# Reshaping a Nanobody Surface Against a Hemerythrin-Like Domain

The target is a hemerythrin-like domain-containing protein from Rhodospirillaceae.

Target sequence, numbered from 1: MGAWHDGMKVGIEQIDEDHRGLFSILHELDLAIHSGTFVGTEALADILCRMEAYARIHFSREEETQREVGYEGYEENRRQHTELLRTLEAFILRFRAEQVDDPRVTAETIRSFLMVWISEHIVKVDRKMRGRILPWSG

Starting nanobody, also numbered sequentially from 1: QVQLQESGGGLVQAGGSLRLSCKASGITISNNIMTWYRQAPGKERELVALIKKPPFTMTVDSVKGRFTISRDNVQNTVYLEMNNLKPEDTAVYYCNALDLLSAGTYWGQGTQVTVSS

Here is the predicted structure of the unmutated complex.
């Protein structure tokens, strides 16, 4: 659950590799949540921080491609990216400050939300972009 | 004051159906990740389903195809439609709200679901 599989490919090698990386970090989060000893809020914050950094690089790459090909969904996609990054930042700050009432449950909820968000992003947005990468072929 | 009020629990025969409701006040459900958790006696609380806004919904494998989460933003209410219930679904079901901007969390009081064999 949270692992990458070939059904998630969108056919752009660097973008597919970025998605695999995102799911790998989600798997780390899942292991940290379900370990026999709770790893603590700082460890959770560190994992989310790596998720944020990786996502920021991926989003920058995707947005540049979208601008280059004139993807009509660029503005909405960029808005969704900004919202996700702000969400991650808020949770990182809360975990580091130990201001999360139920850290394990909160981490589980965030991990599950991220899984759905990333999967929906792949299906809805990045797959549509695959058809746009070759503007001169059609 | 934030309040989550669950309702719709009860006793049902195996194979039966129930619909749980979670009415929120003091928060707007569309600004939150809304989640159903459950806790059977002697077990840890576990996630069952979550919704932010369509299509961002998920149900866990053990209830996939049997449970559906949905929401009504006008009524500020989240639902869990539970079909083909099994004795293993017996638990107290809790509604949870997680604010995506503040990371604040809120819990309901829980509603008992009992599935008799």
């Amino acid at each position: 659950m949270g692992a990458w599989h070939d059904g998630m490919k969108v056919g752009i090698e660097q973008i597919d590799e970025d998605h695999r990386g995102l799911f790998s970090i989600l798997h780390e989060l899942d292991l940290a949540i379900h370990s026999g000893t709770f790893v603590g809020t700082e460890a959770l914050a560190d994992i989310l921080c790596r998720m944020e950094a990786y996502a920021r690089i991926h989003f920058s790459r995707e947005e540049e491609t979208q601008r280059e090909v004139g993807y009509e969904g660029y503005e909405e996609n960029r808005r969704q990216h900004t919202e996700l990054l702000r969400t991650l930042e808020a949770f990182i700050l809360r975990f580091r400050a130990e201001q999360v009432d139920d850290p394990r449950v909160t981490a589980e909820t965030i991990r599950s939300f991220l899984m759905v968000w990333i999967s929906e992003h792949i299906v809805k947005v990045d797959r549509k972009m695959r058809g746009r990468i070759l503007p001169w072929s059609g | 004051q934030v309040q989550l009020q669950e309702s719709g629990g009860g006793l049902v025969q195996a194979g039966g159906s129930l619909r749980l409701s979670c009415k929120a006040s003091g928060i707007t459900i569309s600004n939150n990740i809304m989640t159903w958790y459950r806790q059977a006696p002697g077990k840890e609380r576990e996630l069952v389903a979550l919704i932010k806004k369509p299509p961002f919904t998920m149900t866990v494998d053990s209830v996939k195809g049997r449970f559906t989460i949905s929401r009504d933003n006008v009524q500020n209410t989240v639902y869990l439609e539970m079909n083909n219930l099994k004795p293993e679904d017996t638990a107290v079901y809790y509604c949870n709200a997680l604010d995506l901007l503040s990371a604040g969390t809120y819990w309901g009081q829980g509603t008992q679901v009992t599935v008799s064999s």

Nothing here was tested at the bench: the structures and every effect on binding are a model's predictions.

## L98G

The first candidate carried a single replacement in CDR3 of the starting nanobody, L98G, and was predicted to weaken binding severely. In the parent sequence, L98 lay against F91, T109 and I110 of the target, filling a largely nonpolar spot. Glycine has no side chain to fill it, which probably explains much of the loss. The model could not place the altered binder reliably, so no new contacts can be read. The starting nanobody remained the parent sequence.

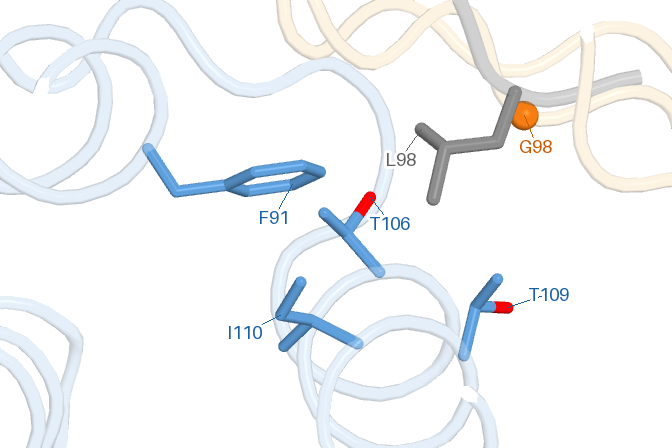
Close-up of L98G, with the old side chain in gray, the new residue in orange and target residues F91, T106, T109 and I110 in blue. In every panel, a dashed line is a polar contact in that particular model; a bond that most other predictions lack is treated as absent in the text.

## L50M + K52Q + P55V

Three CDR2 replacements, L50M + K52Q + P55V, were made together in the starting nanobody, and the candidate underperformed its parent in silico. M50 kept the contacts of L50 with target S112 and F113 and added V116. Q52 gave up the salt bridge between K52 and target E83, though it touched F113 and V116. V55 lost the contact that P55 had made with target E120. The lost charge pairing may have contributed, but the three effects cannot be separated. The parent was unchanged.

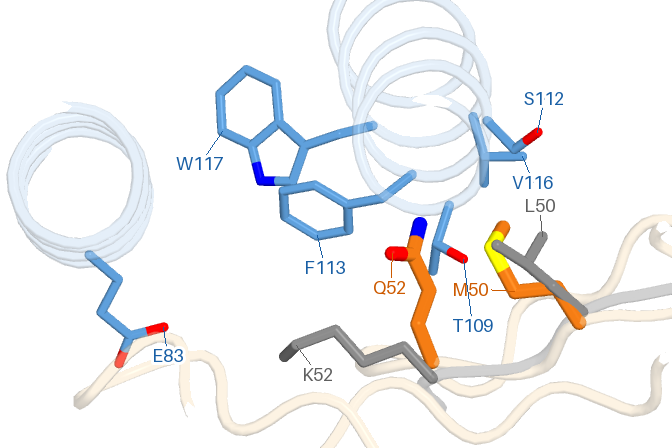
Close-up of L50M and K52Q, with target residues E83, T109, S112, F113, V116 and W117.

## I33G + S102T + A103P

This candidate combined I33G in CDR1 with S102T and A103P in CDR3, again in the starting nanobody. It was predicted to impair binding drastically. In the parent, I33 rested on target F113, the backbone of S102 hydrogen-bonded to target R94, and A103 sat against target F91 and R94. None of the three new residues could be placed dependably. Removing the I33 side chain and introducing a rigid proline are both plausible causes, but the combination does not show which mattered. The starting nanobody stayed in place.

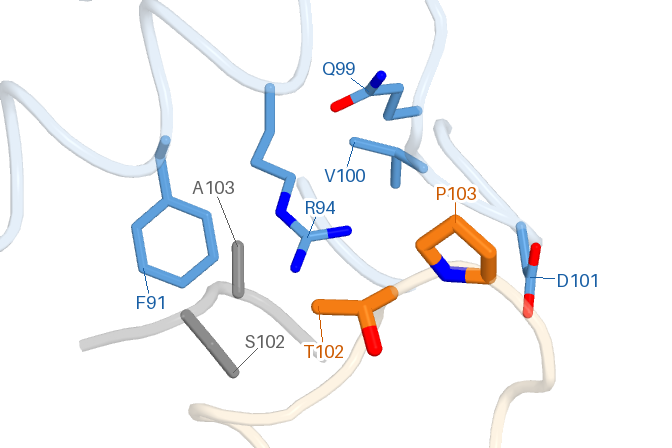
Close-up of S102T and A103P, laid onto the earlier design's pose, with target residues F91, R94, Q99, V100 and D101.

## T35I

Here a single CDR1 replacement, T35I, was made in the starting nanobody, and predicted binding fell steeply. T35 had only a slight contact with target T109, so the recorded contacts do not account for so large a loss. Isoleucine is bulkier than threonine and lacks its hydroxyl group, so a poor fit is possible. No trustworthy arrangement of the new residue was available to test that idea. The parent sequence did not change.

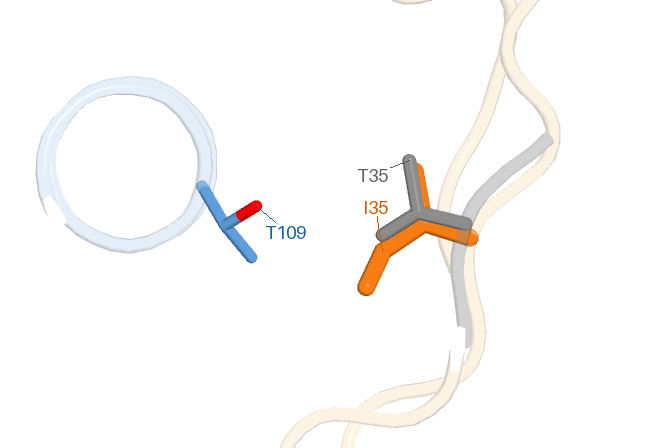
Close-up of T35I, with target residue T109.

## L98I + G104A + T105E

The next candidate placed three CDR3 replacements, L98I + G104A + T105E, in the starting nanobody. It was predicted to strengthen binding and became the new parent sequence. I98 kept the contacts with target F91 and T109 but not the one with I110. A104 gained a light touch on target R94, where G104 had no lasting contact. T105 had only brushed target D101 and T106, whereas E105 formed a hydrogen bond to T106.

Elsewhere, the backbones of L100 and A103 gained hydrogen bonds to target T87 and R94, respectively, while the salt bridge from K52 to target E83 disappeared. The new polar contact at position 105 may have helped, but the gain belongs to the set.

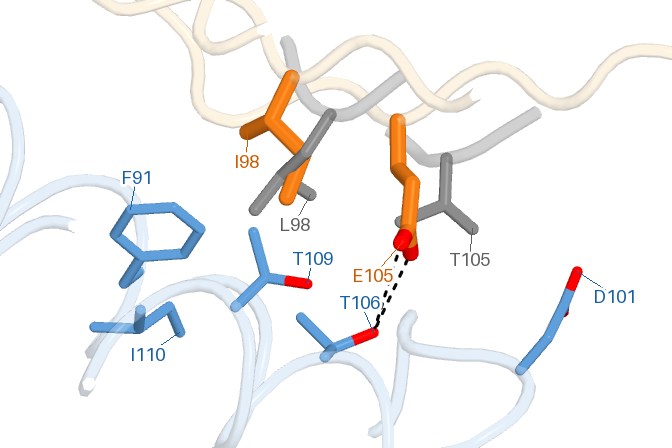
Close-up of L98I and T105E, with target residues F91, D101, T106, T109 and I110.

## L100M

One CDR3 replacement, L100M, was added to the new parent. The candidate outperformed it in silico and was carried forward. L100 had touched target F113 while its backbone hydrogen-bonded to target T87. M100 preserved both interactions and also placed its side chain against T87. Binder residues F56 and M58 gained contacts with target W117 and S112. Methionine's long, flexible, nonpolar side chain may have suited this surface better than branched leucine, and here the predicted gain can be assigned to one replacement.

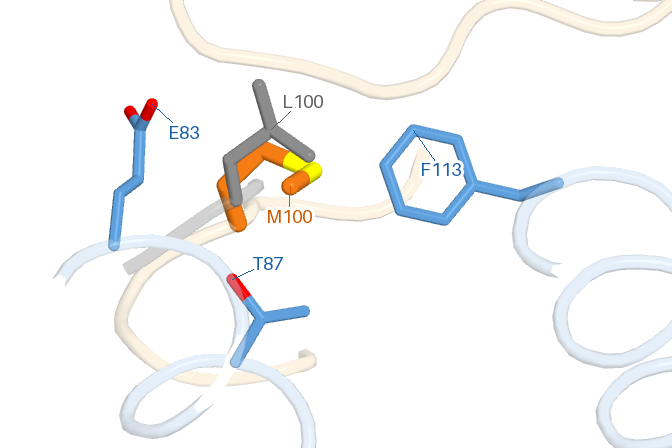
Close-up of L100M, with target residues E83, T87 and F113.

## E105D

In this candidate, the CDR3 glutamate introduced earlier was shortened by E105D. The change was predicted to diminish binding, so the parent sequence kept E105. That glutamate had both hydrogen-bonded to target T106 and lain against it. D105 made only light contacts with target R94, D101 and T106. The hydrogen bond from the Y37 side chain to the backbone of target T109 was lost as well. Both residues carry a negative charge, so the shorter reach of aspartate is a likelier explanation than charge.

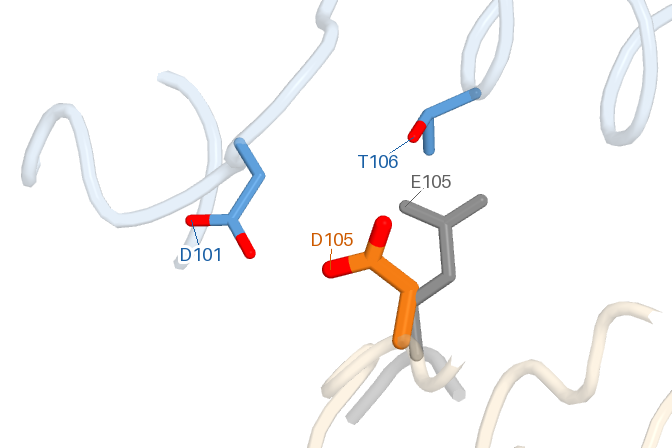
Close-up of E105D, with target residues D101 and T106.

## I33E + L101D + S102N

This candidate joined I33E in CDR1 to L101D and S102N in CDR3, and was predicted to weaken binding very strongly. I33 had rested on the aromatic ring of target F113. L101 lightly touched target R86 and A90, and S102 had similarly slight contact with A90 and R94. The model gave no dependable placement for the new residues. Putting a negative charge where I33 had met F113 is a reasonable suspect, but the other two replacements prevent a firm assignment. The parent sequence stood.

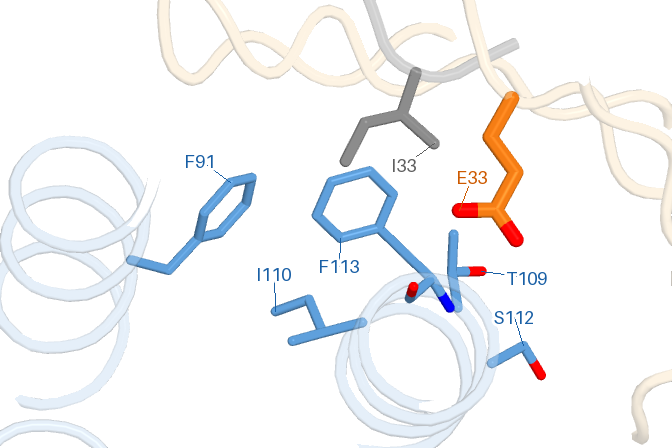
Close-up of I33E, with target residues F91, T109, I110, S112 and F113.

## A104P

A single CDR3 replacement, A104P, was predicted to impair binding profoundly, and the parent kept its alanine. Residue 104 touched target R94 only lightly both before and after the change, so its own contacts reveal little. Other parts of the interface shifted: the Y37 side chain lost its hydrogen bond to the backbone of target T109, and M58 lost contact with target S112. Proline restricts the backbone, which may have disturbed the loop.

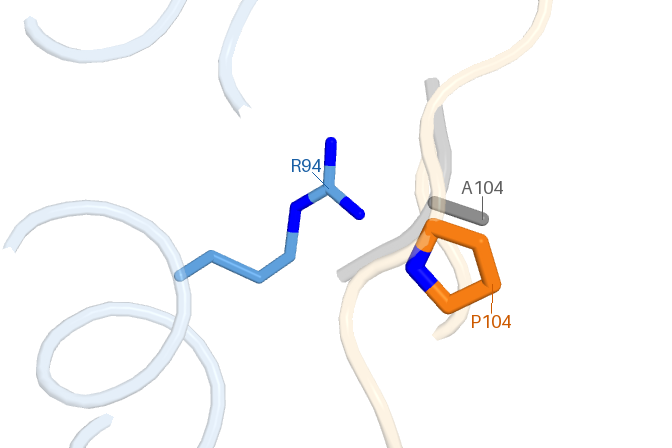
Close-up of A104P, with target residue R94.

## P55V + F56L + E105P

Two CDR2 replacements, P55V + F56L, were combined with E105P in CDR3. The candidate was predicted to bind about as well as its parent, which was retained. V55 had a weaker contact with target E120 than P55 did, while L56 still met V116, W117 and E120, as F56 had. P105 lost the hydrogen bond to target T106 and only grazed R94.

The Y37 hydrogen bond to the backbone of target T109 also vanished, whereas the backbone of S102 gained one to target R94. Gains and losses may have offset one another, but the combined result cannot show how much each replacement contributed.

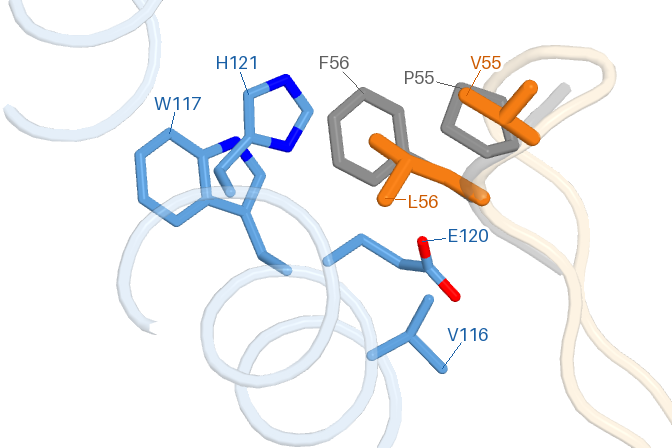
Close-up of P55V and F56L, with target residues V116, W117, E120 and H121.

## K52M

The CDR2 replacement K52M, made alone, was predicted to boost binding and entered the parent sequence. K52 had formed a salt bridge with target E83 and touched F113. M52 gave up the charge pairing but lay against F113, V116 and W117. Two neighboring contacts were lost: F56 with target W117, and M100 with target T87. The likely advantage is that an uncharged, flexible side chain suits this nonpolar, aromatic patch, enough to outweigh the lost salt bridge in the model.

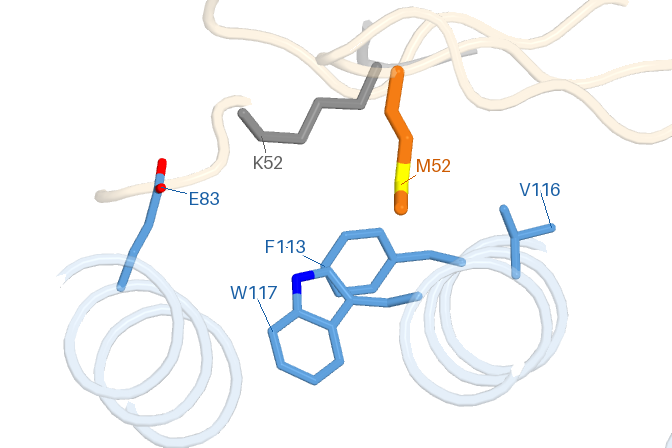
Close-up of K52M, with target residues E83, F113, V116 and W117.

## S102N

With S102N as its only replacement, this CDR3 candidate markedly underperformed the parent in silico, and S102 was kept. Both serine and asparagine made just slight contacts with target A90 and R94. The contacts therefore do not explain the large predicted loss. Asparagine's greater size may be poorly tolerated here, but that remains a tentative inference.

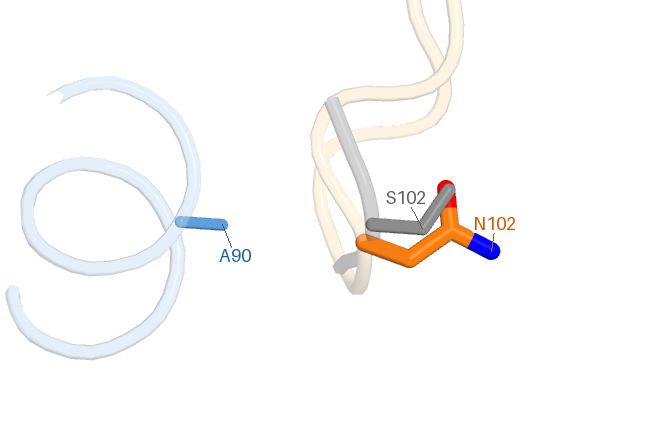
Close-up of S102N, with target residue A90.

## L50R + S102G + A103L

This candidate combined L50R in CDR2 with S102G and A103L in CDR3. It was predicted to diminish binding severely, leaving the parent unchanged. L50 had met target S112 and F113. A103 had touched A90, F91 and R94 while its backbone hydrogen-bonded to R94, and S102 made only light contacts. None of the new residues had a reliable placement. Replacing nonpolar L50 with a large, charged arginine may have been costly, though the added bulk of L103 could also have contributed.

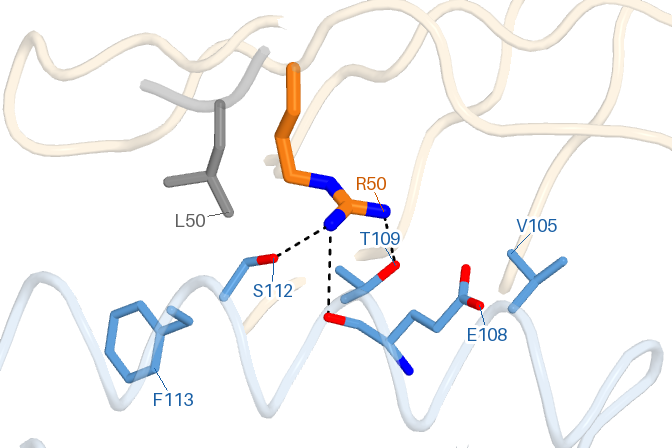
Close-up of L50R, with target residues V105, E108, T109, S112 and F113.

## N31D + F56S + A103G

N31D in CDR1, F56S in CDR2 and A103G in CDR3 were introduced together. The candidate was predicted to improve binding and became the parent sequence. Residue 31 had no lasting target contact before or after. F56 had lain against target V116 and E120; S56 replaced those contacts with a hydrogen bond to E120. G103 lost the side-chain contacts with target A90, F91 and R94 but retained the backbone hydrogen bond to R94. The polar match between S56 and E120 may have helped, but no single replacement can be credited.

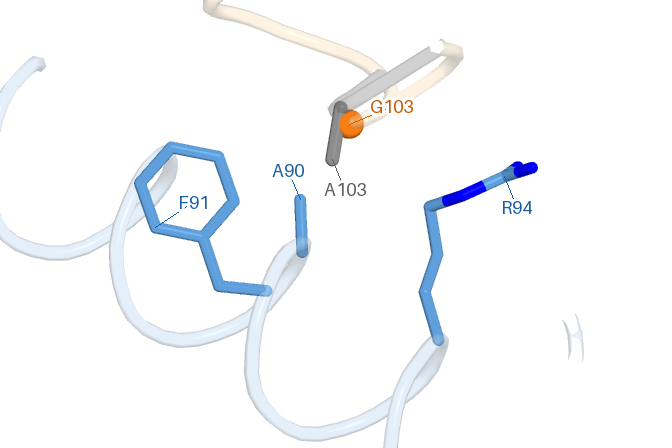
Close-up of A103G, with target residues A90, F91 and R94.

## L101V + A104K + E105Y

The last candidate made three CDR3 replacements, L101V + A104K + E105Y, and its predicted binding was far weaker than the parent's. L101 had lightly touched target R86 and A90, A104 had grazed R94, and E105 had hydrogen-bonded to T106. The new residues could not be placed reliably. K104 would bring a positive charge near positively charged R94, a possible source of repulsion, but the replacements were not tested separately. The parent sequence was unchanged.

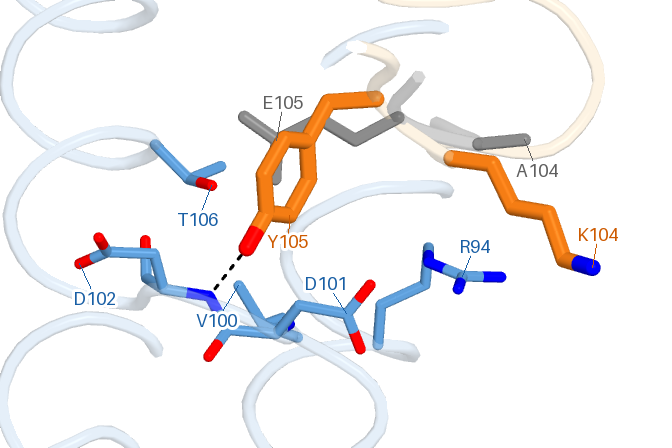
Close-up of A104K and E105Y, with target residues R94, V100, D101, D102 and T106.

## The final sequence

The best design overall was therefore the parent formed by N31D + F56S + A103G, which also carried L98I, G104A, T105E, L100M and K52M. It was predicted to bind far better than the starting nanobody.

Final nanobody sequence: QVQLQESGGGLVQAGGSLRLSCKASGITISDNIMTWYRQAPGKERELVALIMKPPSTMTVDSVKGRFTISRDNVQNTVYLEMNNLKPEDTAVYYCNAIDMLSGAEYWGQGTQVTVSS

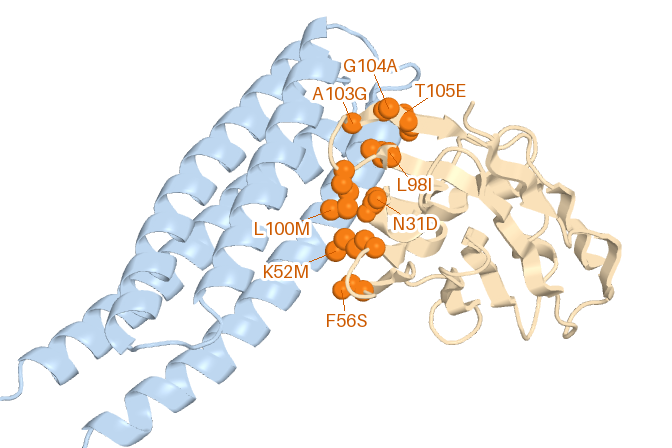
The whole final complex, with the target in pale blue, the binder in pale orange and the side chains that differ from the start shown as orange spheres.

## What this target wants from a binder

The predictions favor a nonpolar center facing target F113, F91, V116 and W117. Binder positions 33, 50, 52, 98 and 100 carry much of it. Methionine has the clearest support at 52 and 100, where it was tested alone. At 98, a nonpolar side chain is favored: glycine alone was very costly, while isoleucine appeared in a successful set. Keeping I33 and L50 is sensible, although their replacements were tested only in combinations.

Around that center, the predictions favor selected polar contacts. Serine at 56 can hydrogen-bond to target E120, though its separate value is unknown. Glutamate at 105 can do the same with T106. Aspartate there was worse, but proline appeared in a set that broke even, so glutamate may not be essential. Y37 supplies further hydrogen bonds to the target's V105 and T109.

The 102–104 stretch calls for restraint. The predictions favor serine at 102 and alanine over proline at 104; glycine at 103 was accepted within a successful set and kept the backbone hydrogen bond to R94. T35 is also best left alone, even though its contacts do not explain why.

The main things to avoid are an empty position 98, proline at 104 and asparagine at 102. Charged residues at 33 or 50 are also poor bets, though that warning rests on combined replacements.